The target was the small subunit of Helicobacter exodeoxyribonuclease VII.

Target sequence: MNEKKEEKKDFETLVELSKKALDHLNNQNLSLKESMQIYKQGLQYLNEAQKLLEEAKLEYEILNSNQE

Starting minibinder sequence: PSLKELQRRASEVDLLKAMMEARFYTKYGMFSPEQMRELKAAKKAGSARAYRKVKKEAREEHPEKAYAVAGPHGKEFEAEEKAEDAEEEAEEN

This is the structural model for those sequences.
């Protein structure tokens, strides 16, 4: 259990944080404003995770184009 | 990471976005009882596409509420729907 990237979130951390936000929305008696804030925060985590996947997909495509 | 792992991770993110949005729409009271049944089935199936289909139906029935949910990020929301539609077409093949 090494904490190498505490301030830089990796894909798994971003997904876990988004799951916690979803659980909060599911189980909490929140005002609409509070729910919107949690929703936006969760989406931000998921958008960051998607960017990591897009970067990985680009790397994969470069490797495939060079193998011919 | 392998292509298969990247695809699995992308599906997980897509599903989480769909579930979070559906839960938020539920707080606005946008879903009919029939649509709530469809959402329960989508949750059991783990299908982001099924969630988004129900959401599209609810937005069409309640456009005034959909504007409130979209807020300042409405165009980003539409872009995500276009990506979902492309995935649905690939799944049919």
């Amino acid at each position: 259990m090494n904490e190498k990237k505490e301030e830089k979130k990796d894909f798994e951390t971003l997904v876990e944080l988004s799951k916690k936000a979803l659980d909060h929305l599911n189980n909490q008696n929140l005002s609409l404003k509070e729910s919107m804030q949690i929703y936006k925060q969760g989406l931000q985590y998921l958008n960051e995770a998607q960017k990591l996947l897009e970067e990985a997909k680009l790397e994969y495509e470069i490797l495939n184009s060079n193998q011919e | 990471p392998s292509l298969k792992e990247l695809q699995r991770r992308a599906s997980e993110v897509d599903l989480l976005k769909a579930m979070m949005e559906a839960r938020f729409y539920t707080k606005y009271g946008m879903f009919s009882p029939e649509q709530m049944r469809e959402l329960k089935a989508a949750k059991k199936a783990g299908s982001a596409r099924a969630y988004r289909k129900v959401k599209k139906e609810a937005r069409e029935e309640h456009p005034e509420k959909a504007y409130a949910v979209a807020g300042p990020h409405g165009k980003e929301f539409e872009a995500e729907e276009k990506a979902e539609d492309a995935e649905e077409e690939a799944e049919e093949n």

All structures and outcomes described here were predicted by computation, and none was measured in an experiment.

The first step put methionine in place of binder Phe24, which lay against target Ser35, Met36 and Tyr39, and tryptophan in place of His73, a loop residue that grazed target Lys40. Together these changes strengthened predicted binding, and the variant became the current lead. Met24 kept the same partners from the binder's first helix, while Trp73 reached target Tyr39. A more flexible fit or the added aromatic contact may have helped, but the two were not separated.

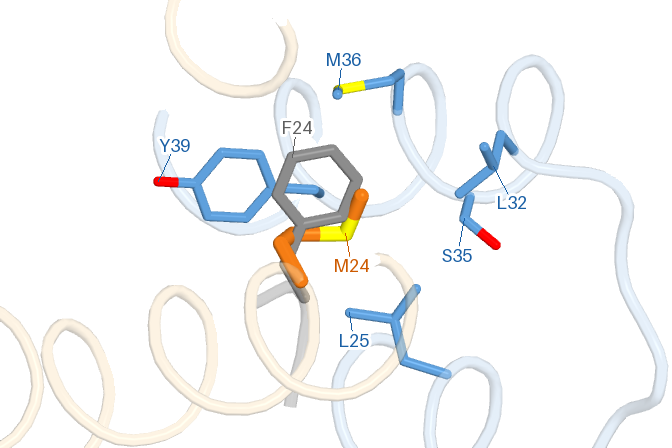
Methionine (orange) in place of binder Phe24 (gray), with target Leu25, Leu32, Ser35, Met36 and Tyr39 (blue). Each close-up shows one of several predicted models, with close polar atoms joined by dashes; the discussion ignores those that don't recur across predictions.

Step 2 put threonine in place of binder Glu21, a first-helix residue resting on target Tyr39. The change was computed to be neutral for binding and was not kept. Thr21 only brushed the ring, suggesting that close packing here mattered little.

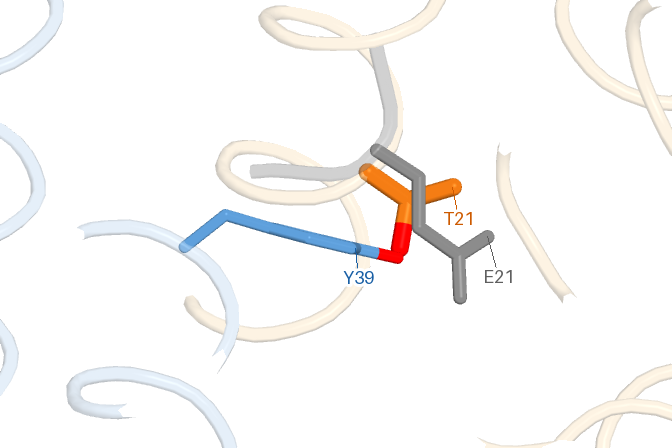
Threonine in place of binder Glu21, with target Tyr39.

Step 3 put glutamine in place of binder Arg23, which touched target Leu25 and Asn26 from the first helix and hydrogen-bonded to the latter. Checked in silico, it made no clear difference, and the current lead stood. Gln23 preserved both contacts and the hydrogen bond, so a neutral amide apparently served as well as a charged group.

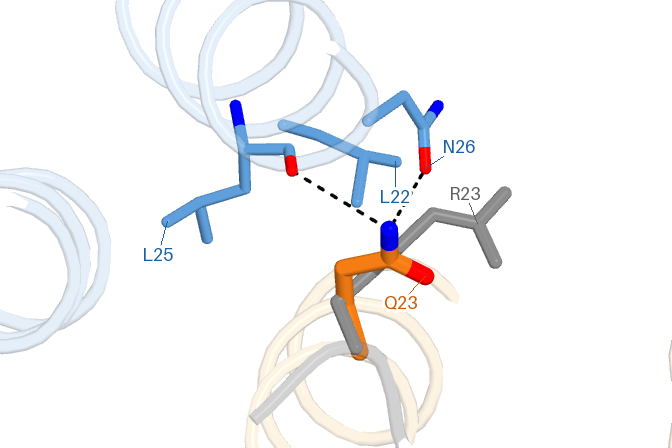
Glutamine in place of binder Arg23, with target Leu22, Leu25 and Asn26.

Step 4 combined tyrosine in place of binder Leu6, which met target Ala56 and Lys57 early in the first helix, with isoleucine in place of Met24, which met target Ser35, Met36 and Tyr39. The target was expected to be held equally tightly, and neither change was adopted. Tyr6 added target Leu53 and Tyr60 and a hydrogen bond to the Ala56 backbone, while Ile24 added target Leu25. These gains may have been offset as binder Met20 lost target Ser18 and binder Tyr28 lost target Met36.

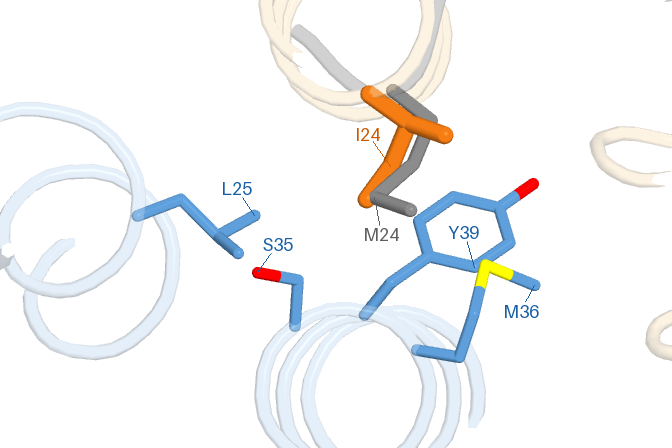
Isoleucine in place of binder Met24, with target Leu25, Ser35, Met36 and Tyr39.

Step 5 placed two acids in the binder's first helix: glutamate in place of Leu3, which touched target Tyr60, and aspartate in place of Met19, which touched target Leu22. The modelled variant performed like the current lead and was set aside. Both contacts survived, and Glu3 also hydrogen-bonded to target Tyr60. These positions may be exposed enough to accommodate charge.

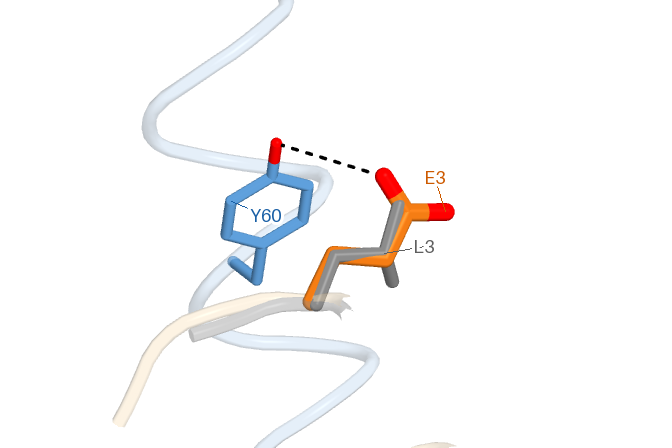
Glutamate in place of binder Leu3, with target Tyr60.

Step 6 put glutamine in place of binder Leu16, which lay against target Lys19 and Leu46 midway along the first helix. Under this change predicted binding was essentially unaffected, and leucine stayed. Gln16 kept both partners, plausibly through its methylene groups. Binder Glu12 gained target Val15, while binder Met20 and Tyr28 lost target Ser18 and Met36, respectively.

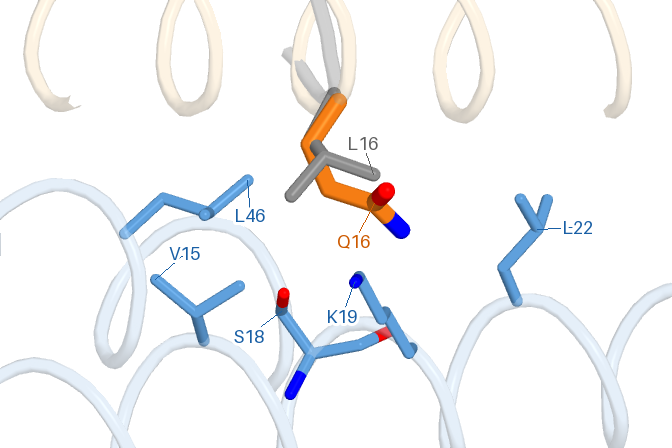
Glutamine in place of binder Leu16, with target Val15, Ser18, Lys19, Leu22 and Leu46.

Step 7 put asparagine in place of binder Glu21, the neighbour of target Tyr39. This weakened predicted binding and was not retained. The complex could not be modelled reliably, leaving no contacts to explain the result. Loss of charge alone seemed an unlikely cause, since threonine had been tolerated.

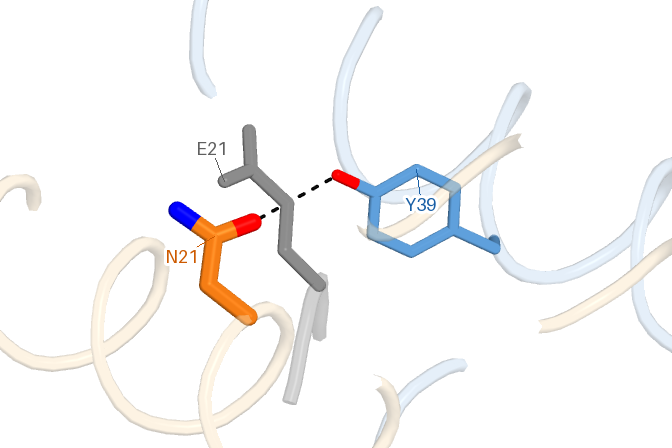
Asparagine in place of binder Glu21, with target Tyr39.

Step 8 paired arginine in place of binder Asp14, a first-helix residue without a stable target contact, with histidine in place of Trp73, which rested on target Tyr39. The pair amounted to a large upgrade in predicted binding, and both changes entered the current lead. Neither Arg14 nor the restored His73 touched the target consistently, so contacts did not explain the gain. Altered long-range electrostatics or removal of a bulky loop residue could have contributed.

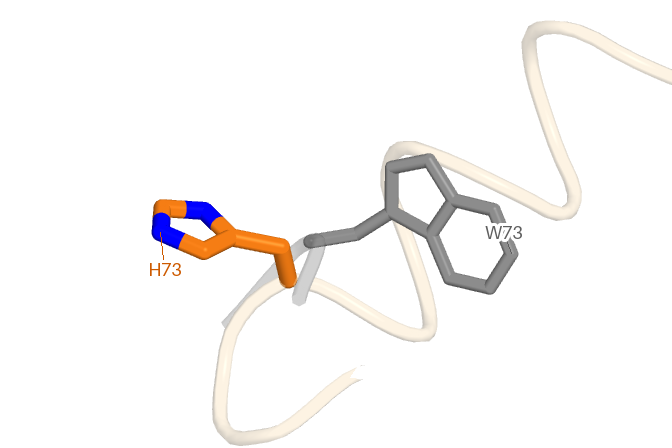
Histidine in place of binder Trp73, with the earlier binder superimposed on the new pose and no target residue near enough to draw.

Step 9 returned to threonine in place of binder Glu21, which still lay against target Tyr39. In silico it looked about even with the current lead, and glutamate remained. Thr21 now hydrogen-bonded to target Tyr39, which binder Val69 also reached, but binder Lys17 lost target Leu43. The gains and the loss may have balanced.

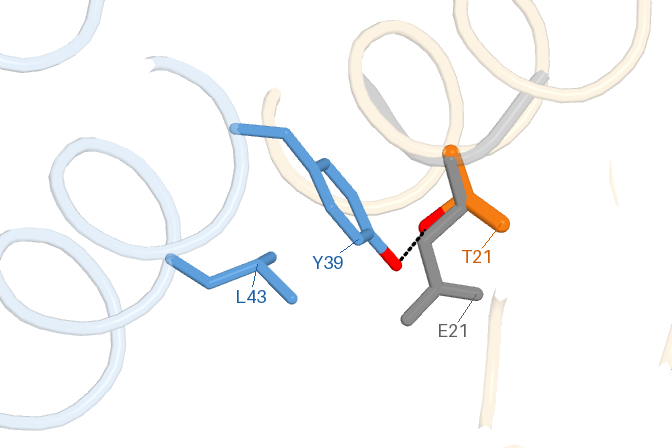
Threonine in place of binder Glu21, with target Tyr39 and Leu43.

Step 10 put histidine in place of Ala70, in the binder's fourth helix, where alanine made no lasting target contact. The target was predicted to be held more tightly, and the change was carried forward. His70 only grazed target Tyr39. The larger side chain may have helped cover that ring, although so light a contact was an incomplete explanation.

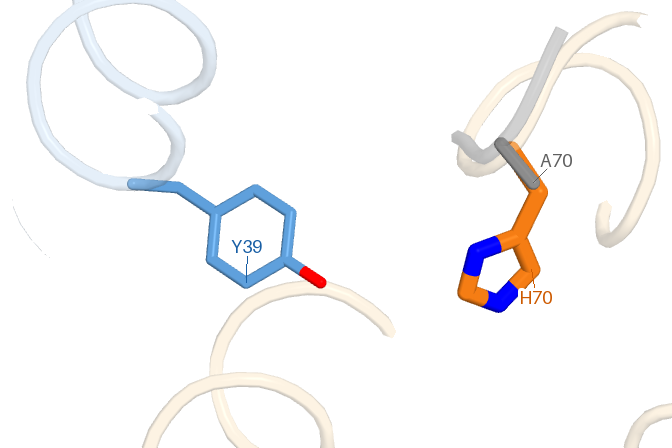
Histidine in place of binder Ala70, with target Tyr39.

Step 11 combined arginine in place of binder Glu12, which formed a salt bridge with target Lys19, and phenylalanine in place of Met24, which by then touched target Leu25, Ser35, Met36 and Tyr39. The modelled variant underperformed the current lead and was dropped. Binder Arg12 paired with the target's Glu12, which lost its salt bridge to binder Arg9. Phe24 lacked the contact with target Leu25, and binder Tyr28 lost target Met36. Competition between the arginines, a poorer fit of the rigid ring, or both may have outweighed new contacts from binder Lys17, Met20 and Arg23 to target Gln50, Ala21 and Leu22, respectively.

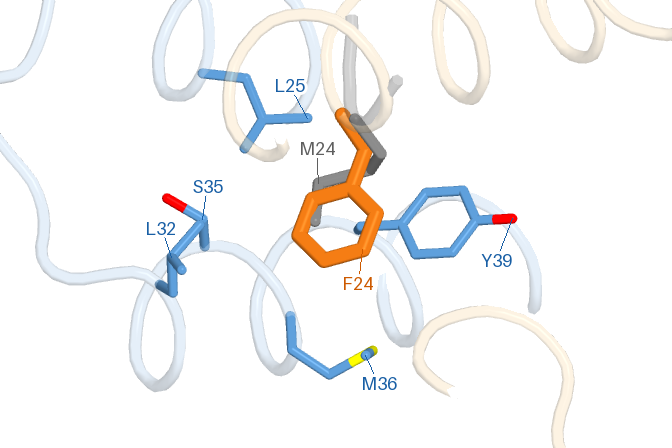
Phenylalanine in place of binder Met24, with target Leu25, Leu32, Ser35, Met36 and Tyr39.

Step 12 put leucine in place of binder Met20, which sat among target Ser18, Leu22, Leu25, Tyr39 and Gly42, and leucine in place of Met30, a loop residue with no regular target partner. Computed binding was about the same, and neither change was kept. Leu20 exchanged target Ser18 for Leu43, while Leu30 remained unengaged. A similarly sized aliphatic side chain appeared to fill this largely hydrophobic site equally well.

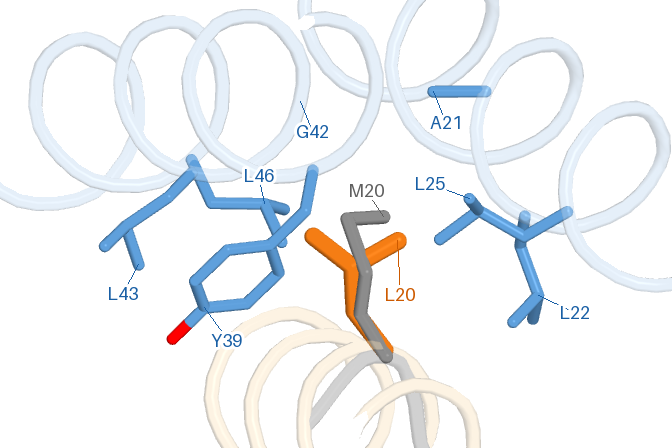
Leucine in place of binder Met20, with target Ala21, Leu22, Leu25, Tyr39, Gly42, Leu43 and Leu46.

Step 13 tested isoleucine alone in place of binder Met24, which contacted target Leu25, Ser35, Met36 and Tyr39. This left predicted binding much as it was, and methionine stayed. Ile24 and binder Lys27 both lost their packing against target Leu25, while binder Met20 gained target Ala21 and binder Val69 gained target Met36. Small adjustments nearby seemed to accommodate the branched side chain.

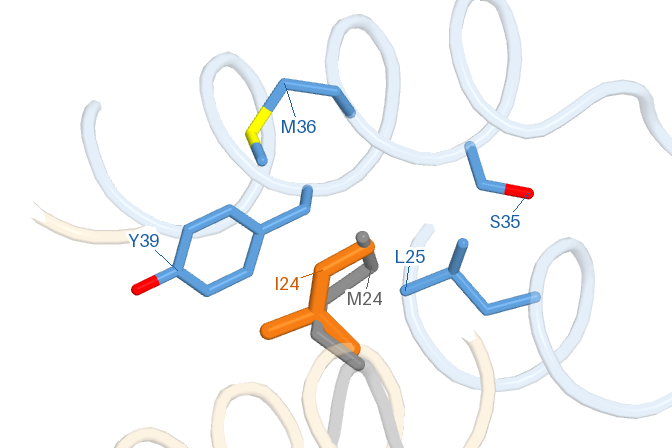
Isoleucine in place of binder Met24, with target Leu25, Ser35, Met36 and Tyr39.

Step 14 put methionine in place of binder Arg23, which lay along target Leu25 and Asn26 and hydrogen-bonded to Asn26. The change counted as neutral for predicted binding and was not adopted. Met23 kept the packing without the hydrogen bond, implying that the bond contributed little overall.

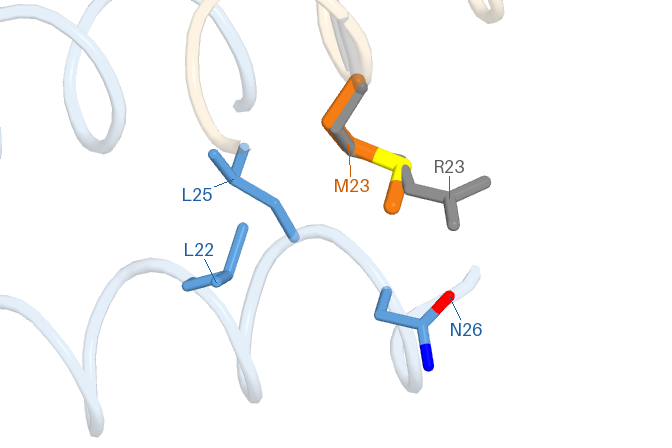
Methionine in place of binder Arg23, with target Leu22, Leu25 and Asn26.

Step 15 put histidine in place of Lys27 and phenylalanine in place of Tyr28, late in the binder's first helix. Lys27 had touched target Leu25 and Ser35 and hydrogen-bonded to the Leu25 backbone, while Tyr28 had rested on target Leu32 and Met36. With both changes the computed result looked like a downgrade, and the current lead stood. His27 met target Leu32 and Ser35 but no longer engaged Leu25, whereas Phe28 kept its partners. The shorter histidine may have been unable to reach the backbone, though loss of the tyrosine hydroxyl could also have mattered.

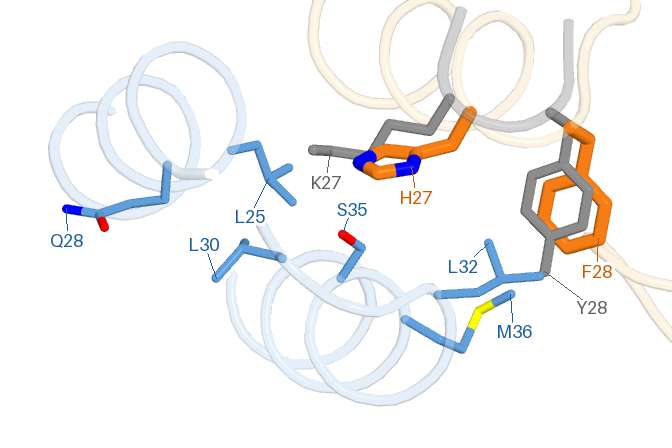
Histidine in place of binder Lys27 and phenylalanine in place of binder Tyr28, with target Leu25, Gln28, Leu30, Leu32, Ser35 and Met36.

Step 16 combined glutamate in place of binder Leu6, which touched target Ala56 and Lys57, with tyrosine in place of Met20, which touched target Ser18, Leu22, Leu25, Tyr39 and Gly42. The target was expected to be held far more weakly, and the pair was discarded. Glu6 only skimmed target Leu53 and Ala56, and binder Leu3 lost target Tyr60. Tyr20 added target Ala21, Leu43 and Leu46 and hydrogen-bonded to the backbone of target Ser18 and Leu22. Those extra contacts may have reflected crowding, and the acid may have loosened the start of the helix, but neither change was tested alone.

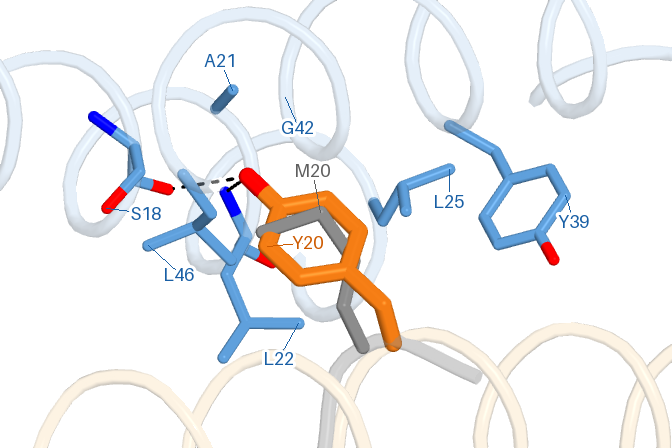
Tyrosine in place of binder Met20, with target Ser18, Ala21, Leu22, Leu25, Tyr39, Gly42 and Leu46.

Step 17 put tyrosine in place of binder Lys27, the partner of target Leu25 and Ser35, and histidine in place of Phe77, a fifth-helix residue without a persistent target contact. The variant was predicted to match the current lead and was not kept. His77 remained unengaged. Tyr27 lost the packing against target Leu25 but retained the hydrogen bond to its backbone and the contact with target Ser35, consistent with a preference for a long hydrogen-bond donor here.

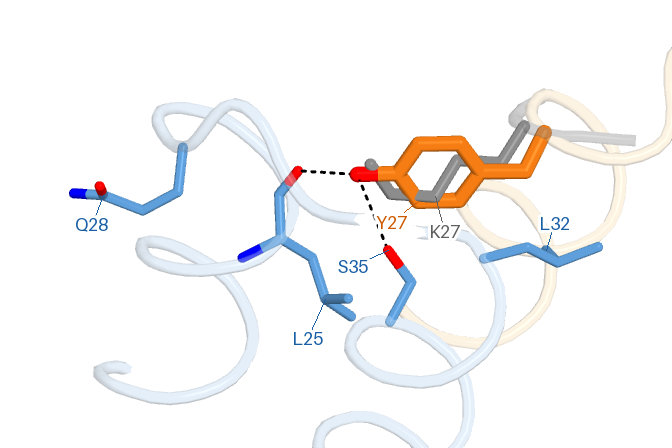
Tyrosine in place of binder Lys27, with target Leu25, Gln28, Leu32 and Ser35.

Step 18 put leucine in place of binder Arg23, which contacted target Leu25 and Asn26, with a hydrogen bond to the latter. Under this change modelled binding was essentially unaffected, and arginine remained. Leu23 lost the bond, kept both neighbours and added target Leu22, again suggesting that packing sufficed at this position.

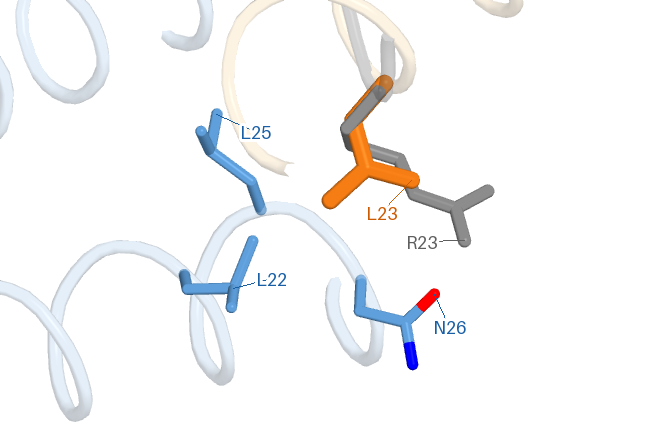
Leucine in place of binder Arg23, with target Leu22, Leu25 and Asn26.

The best design overall was the lead from step 10, with arginine in place of Asp14, methionine in place of Phe24 and histidine in place of Ala70. It was predicted to bind far better than the starting design, and its interface was modelled with confidence.

Final sequence: PSLKELQRRASEVRLLKAMMEARMYTKYGMFSPEQMRELKAAKKAGSARAYRKVKKEAREEHPEKAYAVHGPHGKEFEAEEKAEDAEEEAEEN

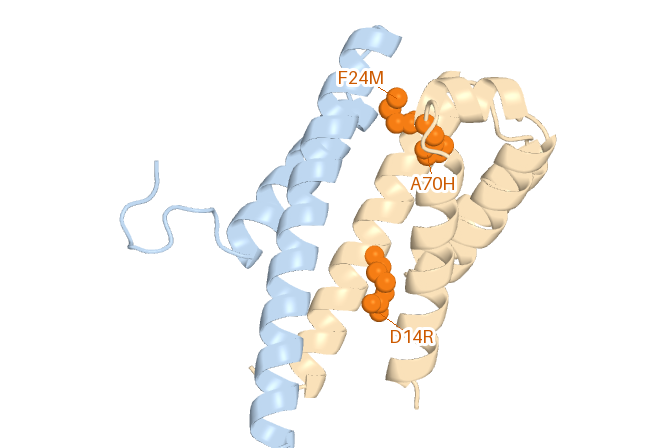
The whole final complex, with the target in pale blue, the binder in pale orange and side chains that differ from the start as orange spheres.

Taken together, the predictions favored a binder whose first helix laid a largely hydrophobic face along the target's helices. Binder position 20, facing target Leu22, Leu25, Tyr39 and Gly42, suited methionine or leucine, and position 24, facing target Ser35, Met36 and Tyr39, suited methionine or isoleucine. Binder Leu3 and Leu6 covered target Tyr60, Ala56 and Lys57 at one end. Binder Val13, Leu16 and Lys17 gathered around target Leu46, and binder Tyr28 covered target Leu32 and Met36 at the other end.

The favored polar arrangement paired binder Arg9 with target Glu12 and binder Glu12 with target Lys19, with a long donor at binder position 27 reaching the target Leu25 backbone. Binder position 23 accepted polar and aliphatic side chains, and positions 3, 16 and 19 tolerated the polar ones tried. Beyond the main contacts, the predictions favored binder His70 near target Tyr39, and binder Arg14 together with His73. They disfavored binder Asn21 and three pairs of binder changes whose members were not tested singly: Arg12 with Phe24, His27 with Phe28 and, most strongly, Glu6 with Tyr20.